The target, a helix-turn-helix domain-containing protein from Chitinophaga: MPKKLEIVLLFAENLRRIRKEKGYSLRKLESRCVKIDNADLSRYEHADKNLYIGTLEEIAKALEVLAAELLLPPGYEIRKKE

The starting binder, an antibody Fv: VH: QVQLKESGPGLVAPSQSLSITCTVSGFSLTSYPVNWVRQPPGKGLEWLGMIRGNGRTSYNSALKSRLSISKDNSKSQVFLKMNSLHTDDTARYYCARAYFATMDYWGQGTTLTVSS VL: DIQMTQSPASLSASVGETVTITCRASGNDDDIDAWYQQKQGKSPQLLVYYEYNLADGVPSRFSGSGSGTQYSLKINSLQPEDFGSYYCQHYWGNLWTFGGGTKLEIK

Backbone model:
Amino acid sequence: MPKKLEIVLLFAENLRRIRKEKGYSLRKLESRCVKIDNADLSRYEHADKNLYIGTLEEIAKALEVLAAELLLPPGYEIRKKE
Amino acid sequence: QVQLKESGPGLVAPSQSLSITCTVSGFSLTSYPVNWVRQPPGKGLEWLGMIRGNGRTSYNSALKSRLSISKDNSKSQVFLKMNSLHTDDTARYYCARAYFATMDYWGQGTTLTVSS
Amino acid sequence: DIQMTQSPASLSASVGETVTITCRASGNDDDIDAWYQQKQGKSPQLLVYYEYNLADGVPSRFSGSGSGTQYSLKINSLQPEDFGSYYCQHYWGNLWTFGGGTKLEIK
Repeated sequence: MPKKLEIVLLFAENLRRIRKEKGYSLRKLESRCVKIDNADLSRYEHADKNLYIGTLEEIAKALEVLAAELLLPPGYEIRKKE
Repeated sequence: QVQLKESGPGLVAPSQSLSITCTVSGFSLTSYPVNWVRQPPGKGLEWLGMIRGNGRTSYNSALKSRLSISKDNSKSQVFLKMNSLHTDDTARYYCARAYFATMDYWGQGTTLTVSS
Repeated sequence: DIQMTQSPASLSASVGETVTITCRASGNDDDIDAWYQQKQGKSPQLLVYYEYNLADGVPSRFSGSGSGTQYSLKINSLQPEDFGSYYCQHYWGNLWTFGGGTKLEIK
């Protein structure tokens, strides 16, 4: 079986974690997206599908987070400079 | 490798307080959250609470008034404290590392018996 | 808080049989975050994550599935080492919830 890209795995893990922390079902998140449907979101969360950077932006907007937050490995955080 | 190990008093009288320590190795407590989970004899798993890398905590709402979770990052230790113990608190207590929305490594657990 | 309804609570089966364990969340969340296996006297171990992904070292006779409000763990061709207890788990709003568990006994 071909290996999945590490960045795609991190995206899947972060997407699922952040969505659930914010209390969004896949259907609720879909309703906040313009072009991304529930089935695509499920595939992203299972790392079954690669994504375009525009898709990353749309999902980040729907979750109200920075796009970079969806790519972080464990132990990293983002802080806004003053 | 990632390991977690619980240690506690074993036997405690009702109305007293519990203090259990989880000592971790193979990862930093600033990088991964740690969960506490208990299991009464012959029964299922019950989540107690979580402490995150930044020190923020979340607790089981039914037990929140009696629970406190803290940690010492430099000693790689997480602490569970529970007040006003009842015999119903008799259980095996585990700590487990959170990895995103899962618990990927568990300690062996330590048994607490609450009895007069 | 979210409640997880897991069934059956206990089940007996013979080596070589196929068994299915189910788990239902009380909300409209359409995913399961993990299934754990706990052998007698041992700590739980991660078995399946995010509905159907197998943790490292888990045999392919285990599979997870589900949609909507109901999720399943299936064990094909049951082996003696598979007996023990199984728990589903959900993560929501920084809170963790386990199903009630299923004790699998091999005849």

The site combined a helical stretch from Glu13 to Glu21, rich in arginine and lysine, with the loop that follows it, a patch around His46 and Asp48, and a loop at Pro74 and Gly75. Target residues carry no prefix here, while binder residues are marked H: (heavy) or L: (light) and numbered sequentially along each chain. All structures and binding outcomes came from computation, and none from measurement.

At the start, aspartates in CDR-L1 paired with Arg16, Arg19, Lys20 and Arg27. CDR-L2 reached Glu13, Arg16, His46 and Asp48, CDR-L3 lay along Lys20 to Tyr24, and the heavy chain touched the helix and the Pro74 loop. Each trial altered the best design so far, called the parent, and was compared with it.

The first trial put methionine in place of H:Phe100, in CDR-H3, and predicted affinity decreased sharply. The phenyl ring had rested against Glu13, Asn14, Arg17 and Pro74, spanning helix and loop. Methionine is also hydrophobic, but a flexible chain is probably a poor substitute for a broad, rigid face. The variant could not be placed reliably on the target, so its own contacts were unknown.

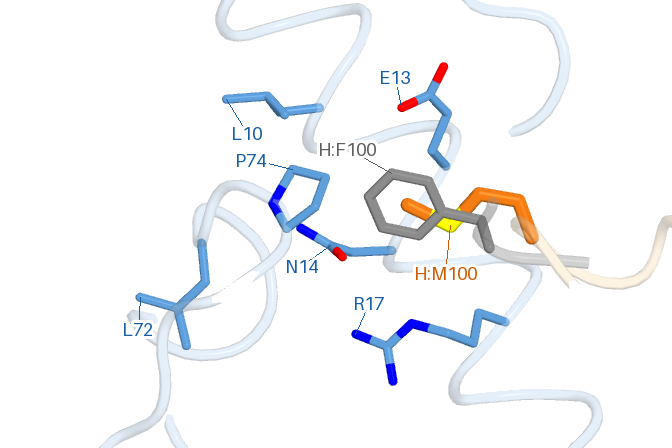
Methionine in place of H:Phe100 near Glu13, Asn14, Arg17 and Pro74, with the old side chain gray, the new one orange and target residues blue. Here and below, any dashes link polar atoms that lie close in one sampled model; only those that persist from model to model count as bonds in the text.

Histidine in place of L:Tyr50, together with tryptophan in place of L:Tyr91, decreased predicted affinity. L:Tyr50 had packed against Glu13 and Arg16 and hydrogen-bonded to Glu13 and His46, while L:Tyr91 had lain against Lys20 and Glu21 and bonded to both. Each replacement kept a ring but removed a hydroxyl. With two changes and no dependable model of the complex, the loss could not be assigned to either.

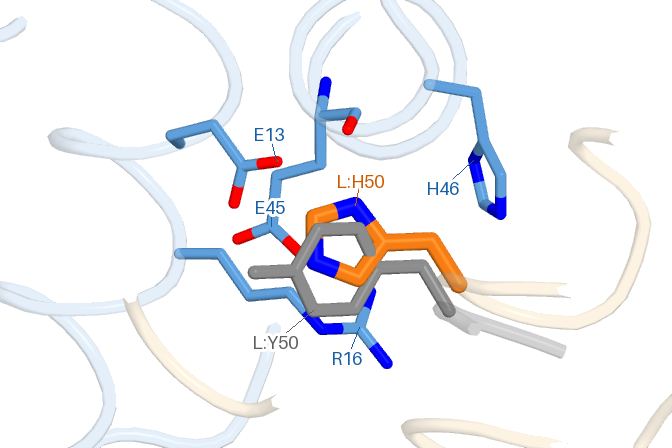
Histidine in place of L:Tyr50, with Glu13, Arg16, Glu45 and His46.

The third trial combined glutamine in place of L:Asn53 with isoleucine in place of L:Trp92. Predicted affinity decreased. Where asparagine had only grazed His46, the longer glutamine packed against it and bonded to its backbone. Isoleucine, however, reached only Gly23, whereas the indole had covered Lys20, Gly23 and Tyr24. Hydrogen bonds from H:Ser31 to Gly75 and from L:Tyr91 to Glu21 also disappeared. The losses may have outweighed the gain, though neither replacement was tested alone.

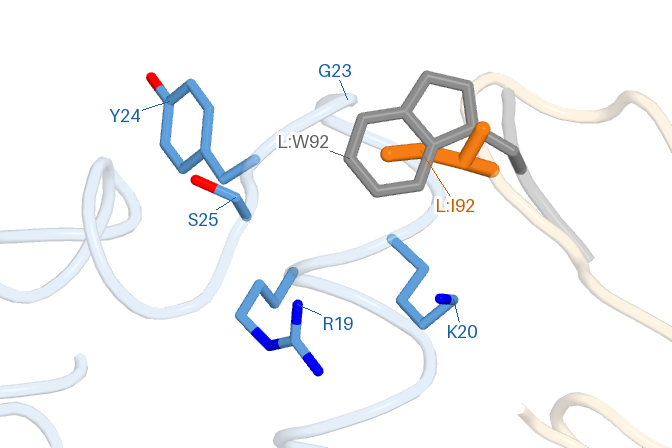
Isoleucine in place of L:Trp92, with the target stretch from Arg19 to Ser25.

Arginine in place of L:Glu51, in CDR-L2, brought a large decrease in predicted affinity. The glutamate had formed a salt bridge with Arg16 and a hydrogen bond with His46. No trustworthy arrangement emerged for the variant, but reversing the charge presumably turned attraction to Arg16 into repulsion.

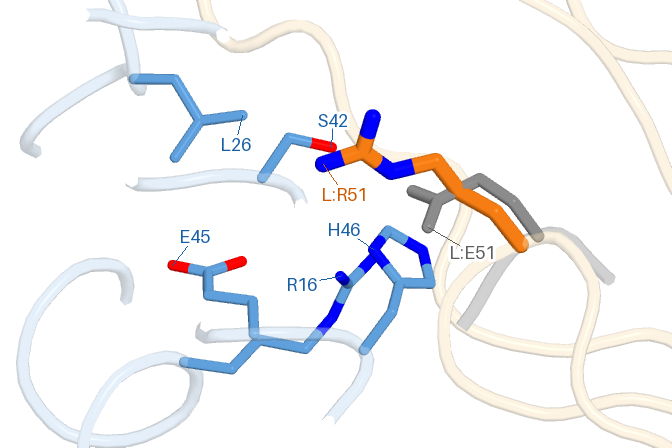
Arginine in place of L:Glu51, laid onto the earlier design's pose, with Arg16, Glu45 and His46.

With serine in place of L:Tyr52 and tryptophan in place of L:Tyr91, predicted affinity decreased steeply. L:Tyr52 had leaned on His46 and hydrogen-bonded to both His46 and Asp48. Serine retains a hydroxyl but lacks the ring and the reach, and tryptophan lacks the hydroxyl that probably linked L:Tyr91 to Glu21. The binding geometry was uncertain, as was each replacement's share of the loss.

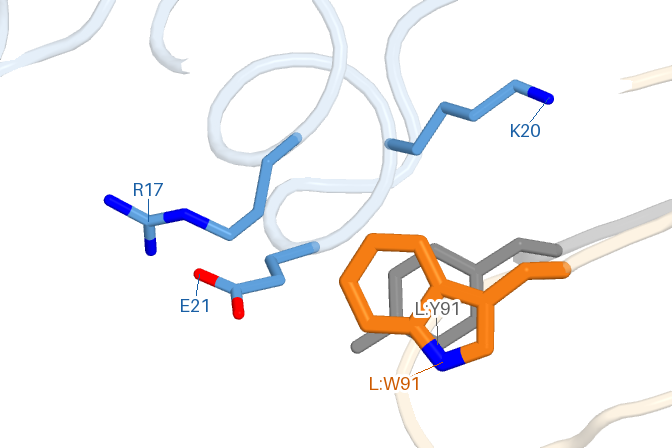
Tryptophan in place of L:Tyr91, with Arg17, Lys20 and Glu21.

The sixth trial introduced threonine in place of L:Asp29 and lysine in place of L:Gly93. Predicted affinity increased greatly, and this design became the parent. Threonine gave up the aspartate's salt bridge to Lys20 and made no lasting contact. Lysine kept the glycine's backbone hydrogen bond to Lys20 and added packing against Gly23. Meanwhile L:Asp31 packed against Lys20, and L:His90 gained a hydrogen bond to it. The pair may have let the two loops settle more closely around Lys20, which still had other acidic partners, but the credit could not be divided.

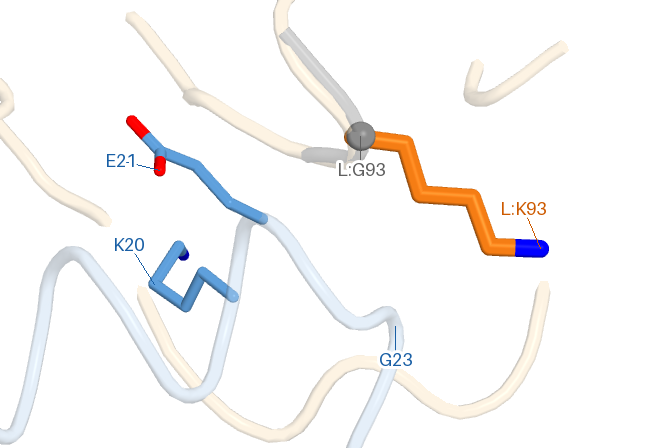
Lysine in place of L:Gly93, with Lys20, Glu21 and Gly23.

Tyrosine in place of L:Asp33, in CDR-L1, decreased predicted affinity by a wide margin. The aspartate had formed salt bridges with both Arg16 and Lys20. The tyrosine made no persistent contact, and the binder took up a different position on the target. A compact carboxylate shared between two positive side chains seems to have helped fix the orientation, which a bulky neutral ring could not do.

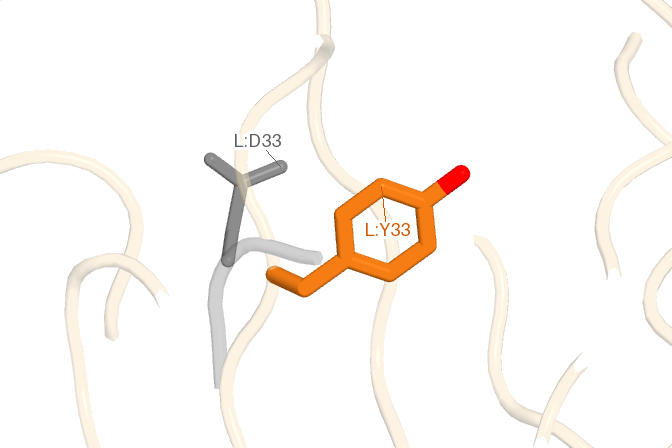
Tyrosine in place of L:Asp33, with the old binder laid onto the new pose and no target residue close enough to draw.

Next came isoleucine in place of H:Thr102, in CDR-H3. Predicted affinity increased, and the replacement was carried forward. Neither side chain touched the target consistently, so contacts did not explain the gain. Isoleucine keeps the branching of threonine while being more hydrophobic, and it may have improved packing within the antibody.

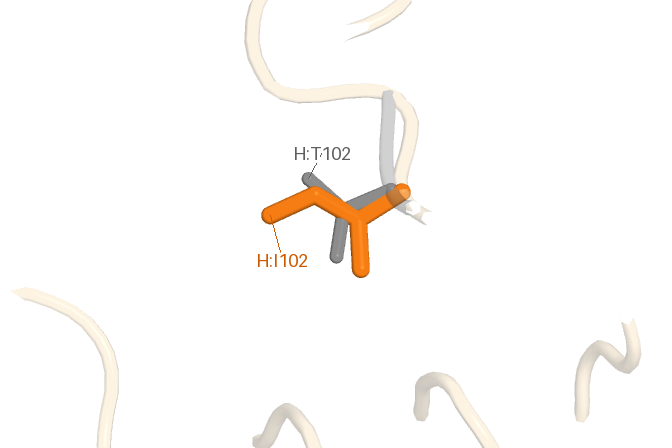
Isoleucine in place of H:Thr102, with no target residue close enough to draw.

Aspartate in place of L:Tyr52 produced a large decrease in predicted affinity. In this parent the tyrosine packed against His46, which the short aspartate scarcely reached. New packing between L:Asp31 and Arg16 did not compensate. Besides removing the ring, the replacement put a negative charge near Asp48, a likely further penalty.

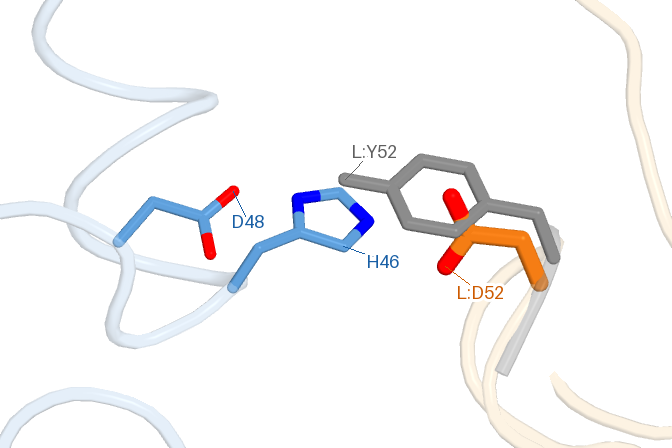
Aspartate in place of L:Tyr52, with His46 and Asp48.

The tenth trial tested tryptophan in place of L:Tyr91 on its own, and predicted affinity decreased sharply. The indole kept the packing against Lys20 and Glu21 and added Arg17, and the backbone bond to Lys20 survived. L:Thr29 and L:Asn94 even gained contacts with Arg19 and Glu21, respectively. What vanished was this position's hydrogen bond to Glu21, suggesting that a well-placed hydroxyl mattered more than extra surface. The same replacement may have contributed to the losses in the two pairs that contained it.

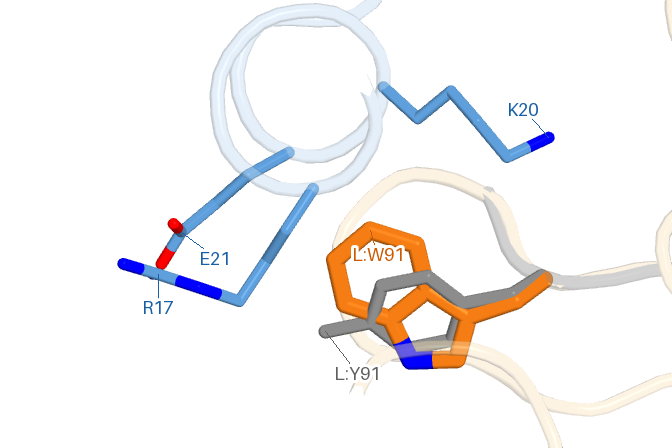
Tryptophan in place of L:Tyr91 as a single replacement, with Arg17, Lys20 and Glu21.

Isoleucine in place of H:Ala101, in CDR-H3, increased predicted affinity and gave a new parent. Alanine had made no stable contact, but isoleucine packed against Arg16, Arg17 and Lys20. Its neighbor H:Phe100 exchanged contact with Arg17 for contact with Leu10. Arginine and lysine carry their charges on long hydrocarbon stems, and the isoleucine probably profited from covering these while leaving the tips free for salt bridges.

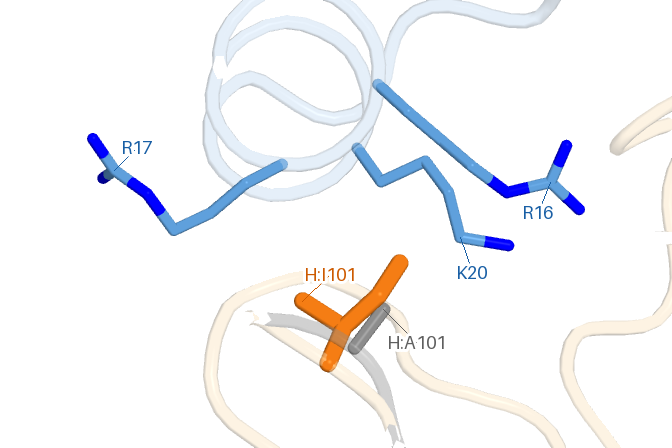
Isoleucine in place of H:Ala101, with Arg16, Arg17 and Lys20.

Predicted affinity decreased with valine in place of L:Tyr52. The tyrosine had packed against His46 and hydrogen-bonded to Asp48, and valine maintained neither contact. H:Phe100 also shifted from Leu10 back to Arg17. Hydrophobic character alone appeared insufficient at a position that called for reach.

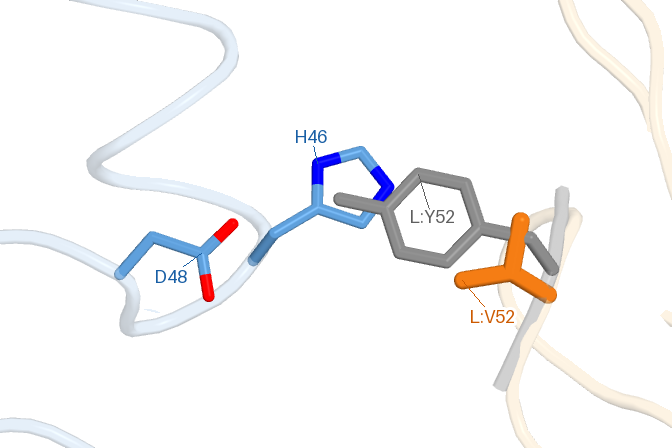
Valine in place of L:Tyr52, with His46 and Asp48.

Glutamate in place of L:Lys93 left predicted affinity essentially unchanged, and the parent was retained. Glutamate made the same backbone bond to Lys20 and the same contact with Gly23. Elsewhere, L:His90 gained packing against Lys20 and L:Asp30 lost a bond to the backbone of Leu26. Tolerance of either charge suggested that the positive charge of lysine had not driven the gain in the sixth trial.

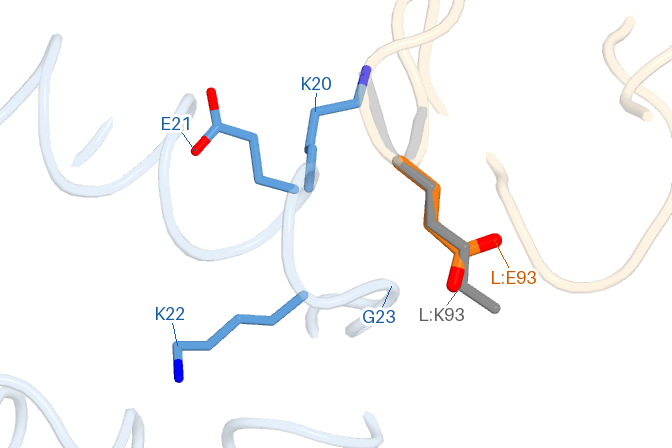
Glutamate in place of L:Lys93, with Lys20, Glu21, Lys22 and Gly23.

With phenylalanine in place of H:Ser31, in CDR-H1, predicted affinity stayed about level, and the replacement was not kept. The hydrogen bond to Gly75 ran from backbone to backbone and so survived the exchange. The ring added packing against Gly75, but that small surface apparently offered little.

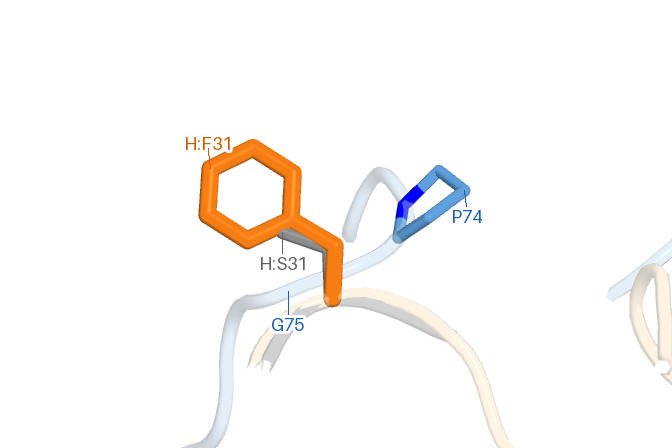
Phenylalanine in place of H:Ser31, with Pro74 and Gly75.

Lysine in place of L:Tyr52, paired with phenylalanine in place of L:Trp92, led to a decrease in predicted affinity. Lysine still packed against His46 and exchanged the hydrogen bond to Asp48 for a salt bridge. Phenylalanine, like isoleucine before it, touched Gly23 but lost Lys20 and Tyr24. Elsewhere, H:Phe100 gained packing against Arg17 and L:Asp33 against Lys20, while L:Asp30 lost its bond to the Leu26 backbone. The smaller ring was a plausible cause, although the lysine could not be ruled out.

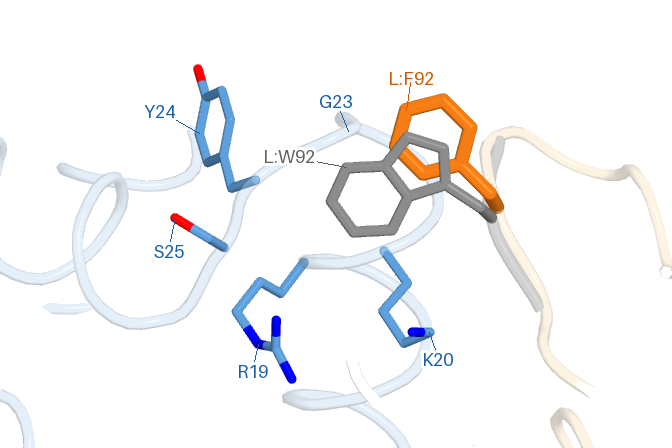
Phenylalanine in place of L:Trp92, with the target stretch from Arg19 to Ser25.

The best design overall came from the eleventh trial: VH: QVQLKESGPGLVAPSQSLSITCTVSGFSLTSYPVNWVRQPPGKGLEWLGMIRGNGRTSYNSALKSRLSISKDNSKSQVFLKMNSLHTDDTARYYCARAYFIIMDYWGQGTTLTVSS VL: DIQMTQSPASLSASVGETVTITCRASGNTDDIDAWYQQKQGKSPQLLVYYEYNLADGVPSRFSGSGSGTQYSLKINSLQPEDFGSYYCQHYWKNLWTFGGGTKLEIK

It carried L:Thr29, L:Lys93, H:Ile101 and H:Ile102. Its predicted affinity was greatly increased over the start, and its interface was modelled with confidence.

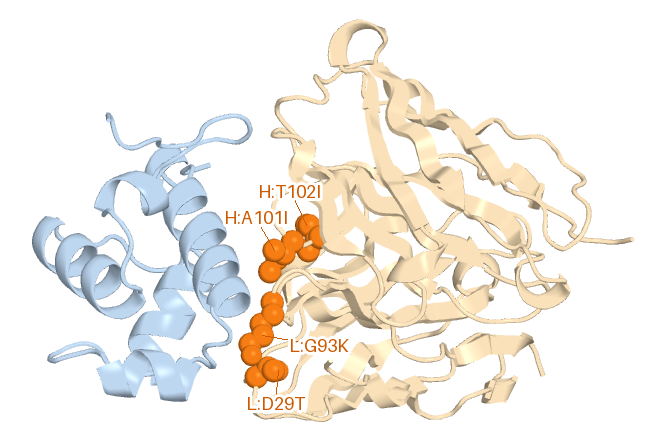
The final complex, with the target pale blue, the binder pale orange and the side chains that differ from the start as orange spheres.

For this target, the predictions favored meeting Arg16 and Lys20 in two ways at once: carboxylates at L:33 and L:51 for the charges, and a branched hydrophobic side chain at H:101 for the stems. L:Asp30 and L:Asp31 extended the charge pairing to Arg27 and Arg19, though neither was varied. Around this center, the predictions favored phenylalanine at H:100 between the helix and Pro74, tyrosine at L:91 for Glu21, and tyrosine at L:52 for His46 and Asp48. Tyrosine at L:50 and tryptophan at L:92 also looked worth keeping, on the weaker evidence of paired replacements.

Isoleucine was preferred at H:102 despite making no steady contact, and threonine at L:29 was favored in combination with lysine at L:93. Positions H:31 and L:93, which bonded through their backbones, each tolerated a very different side chain. The predictions argued against removing or reversing the charges facing Arg16, putting short side chains at L:52, exchanging the H:100 ring for a flexible chain, and trading the L:91 hydroxyl for a larger ring.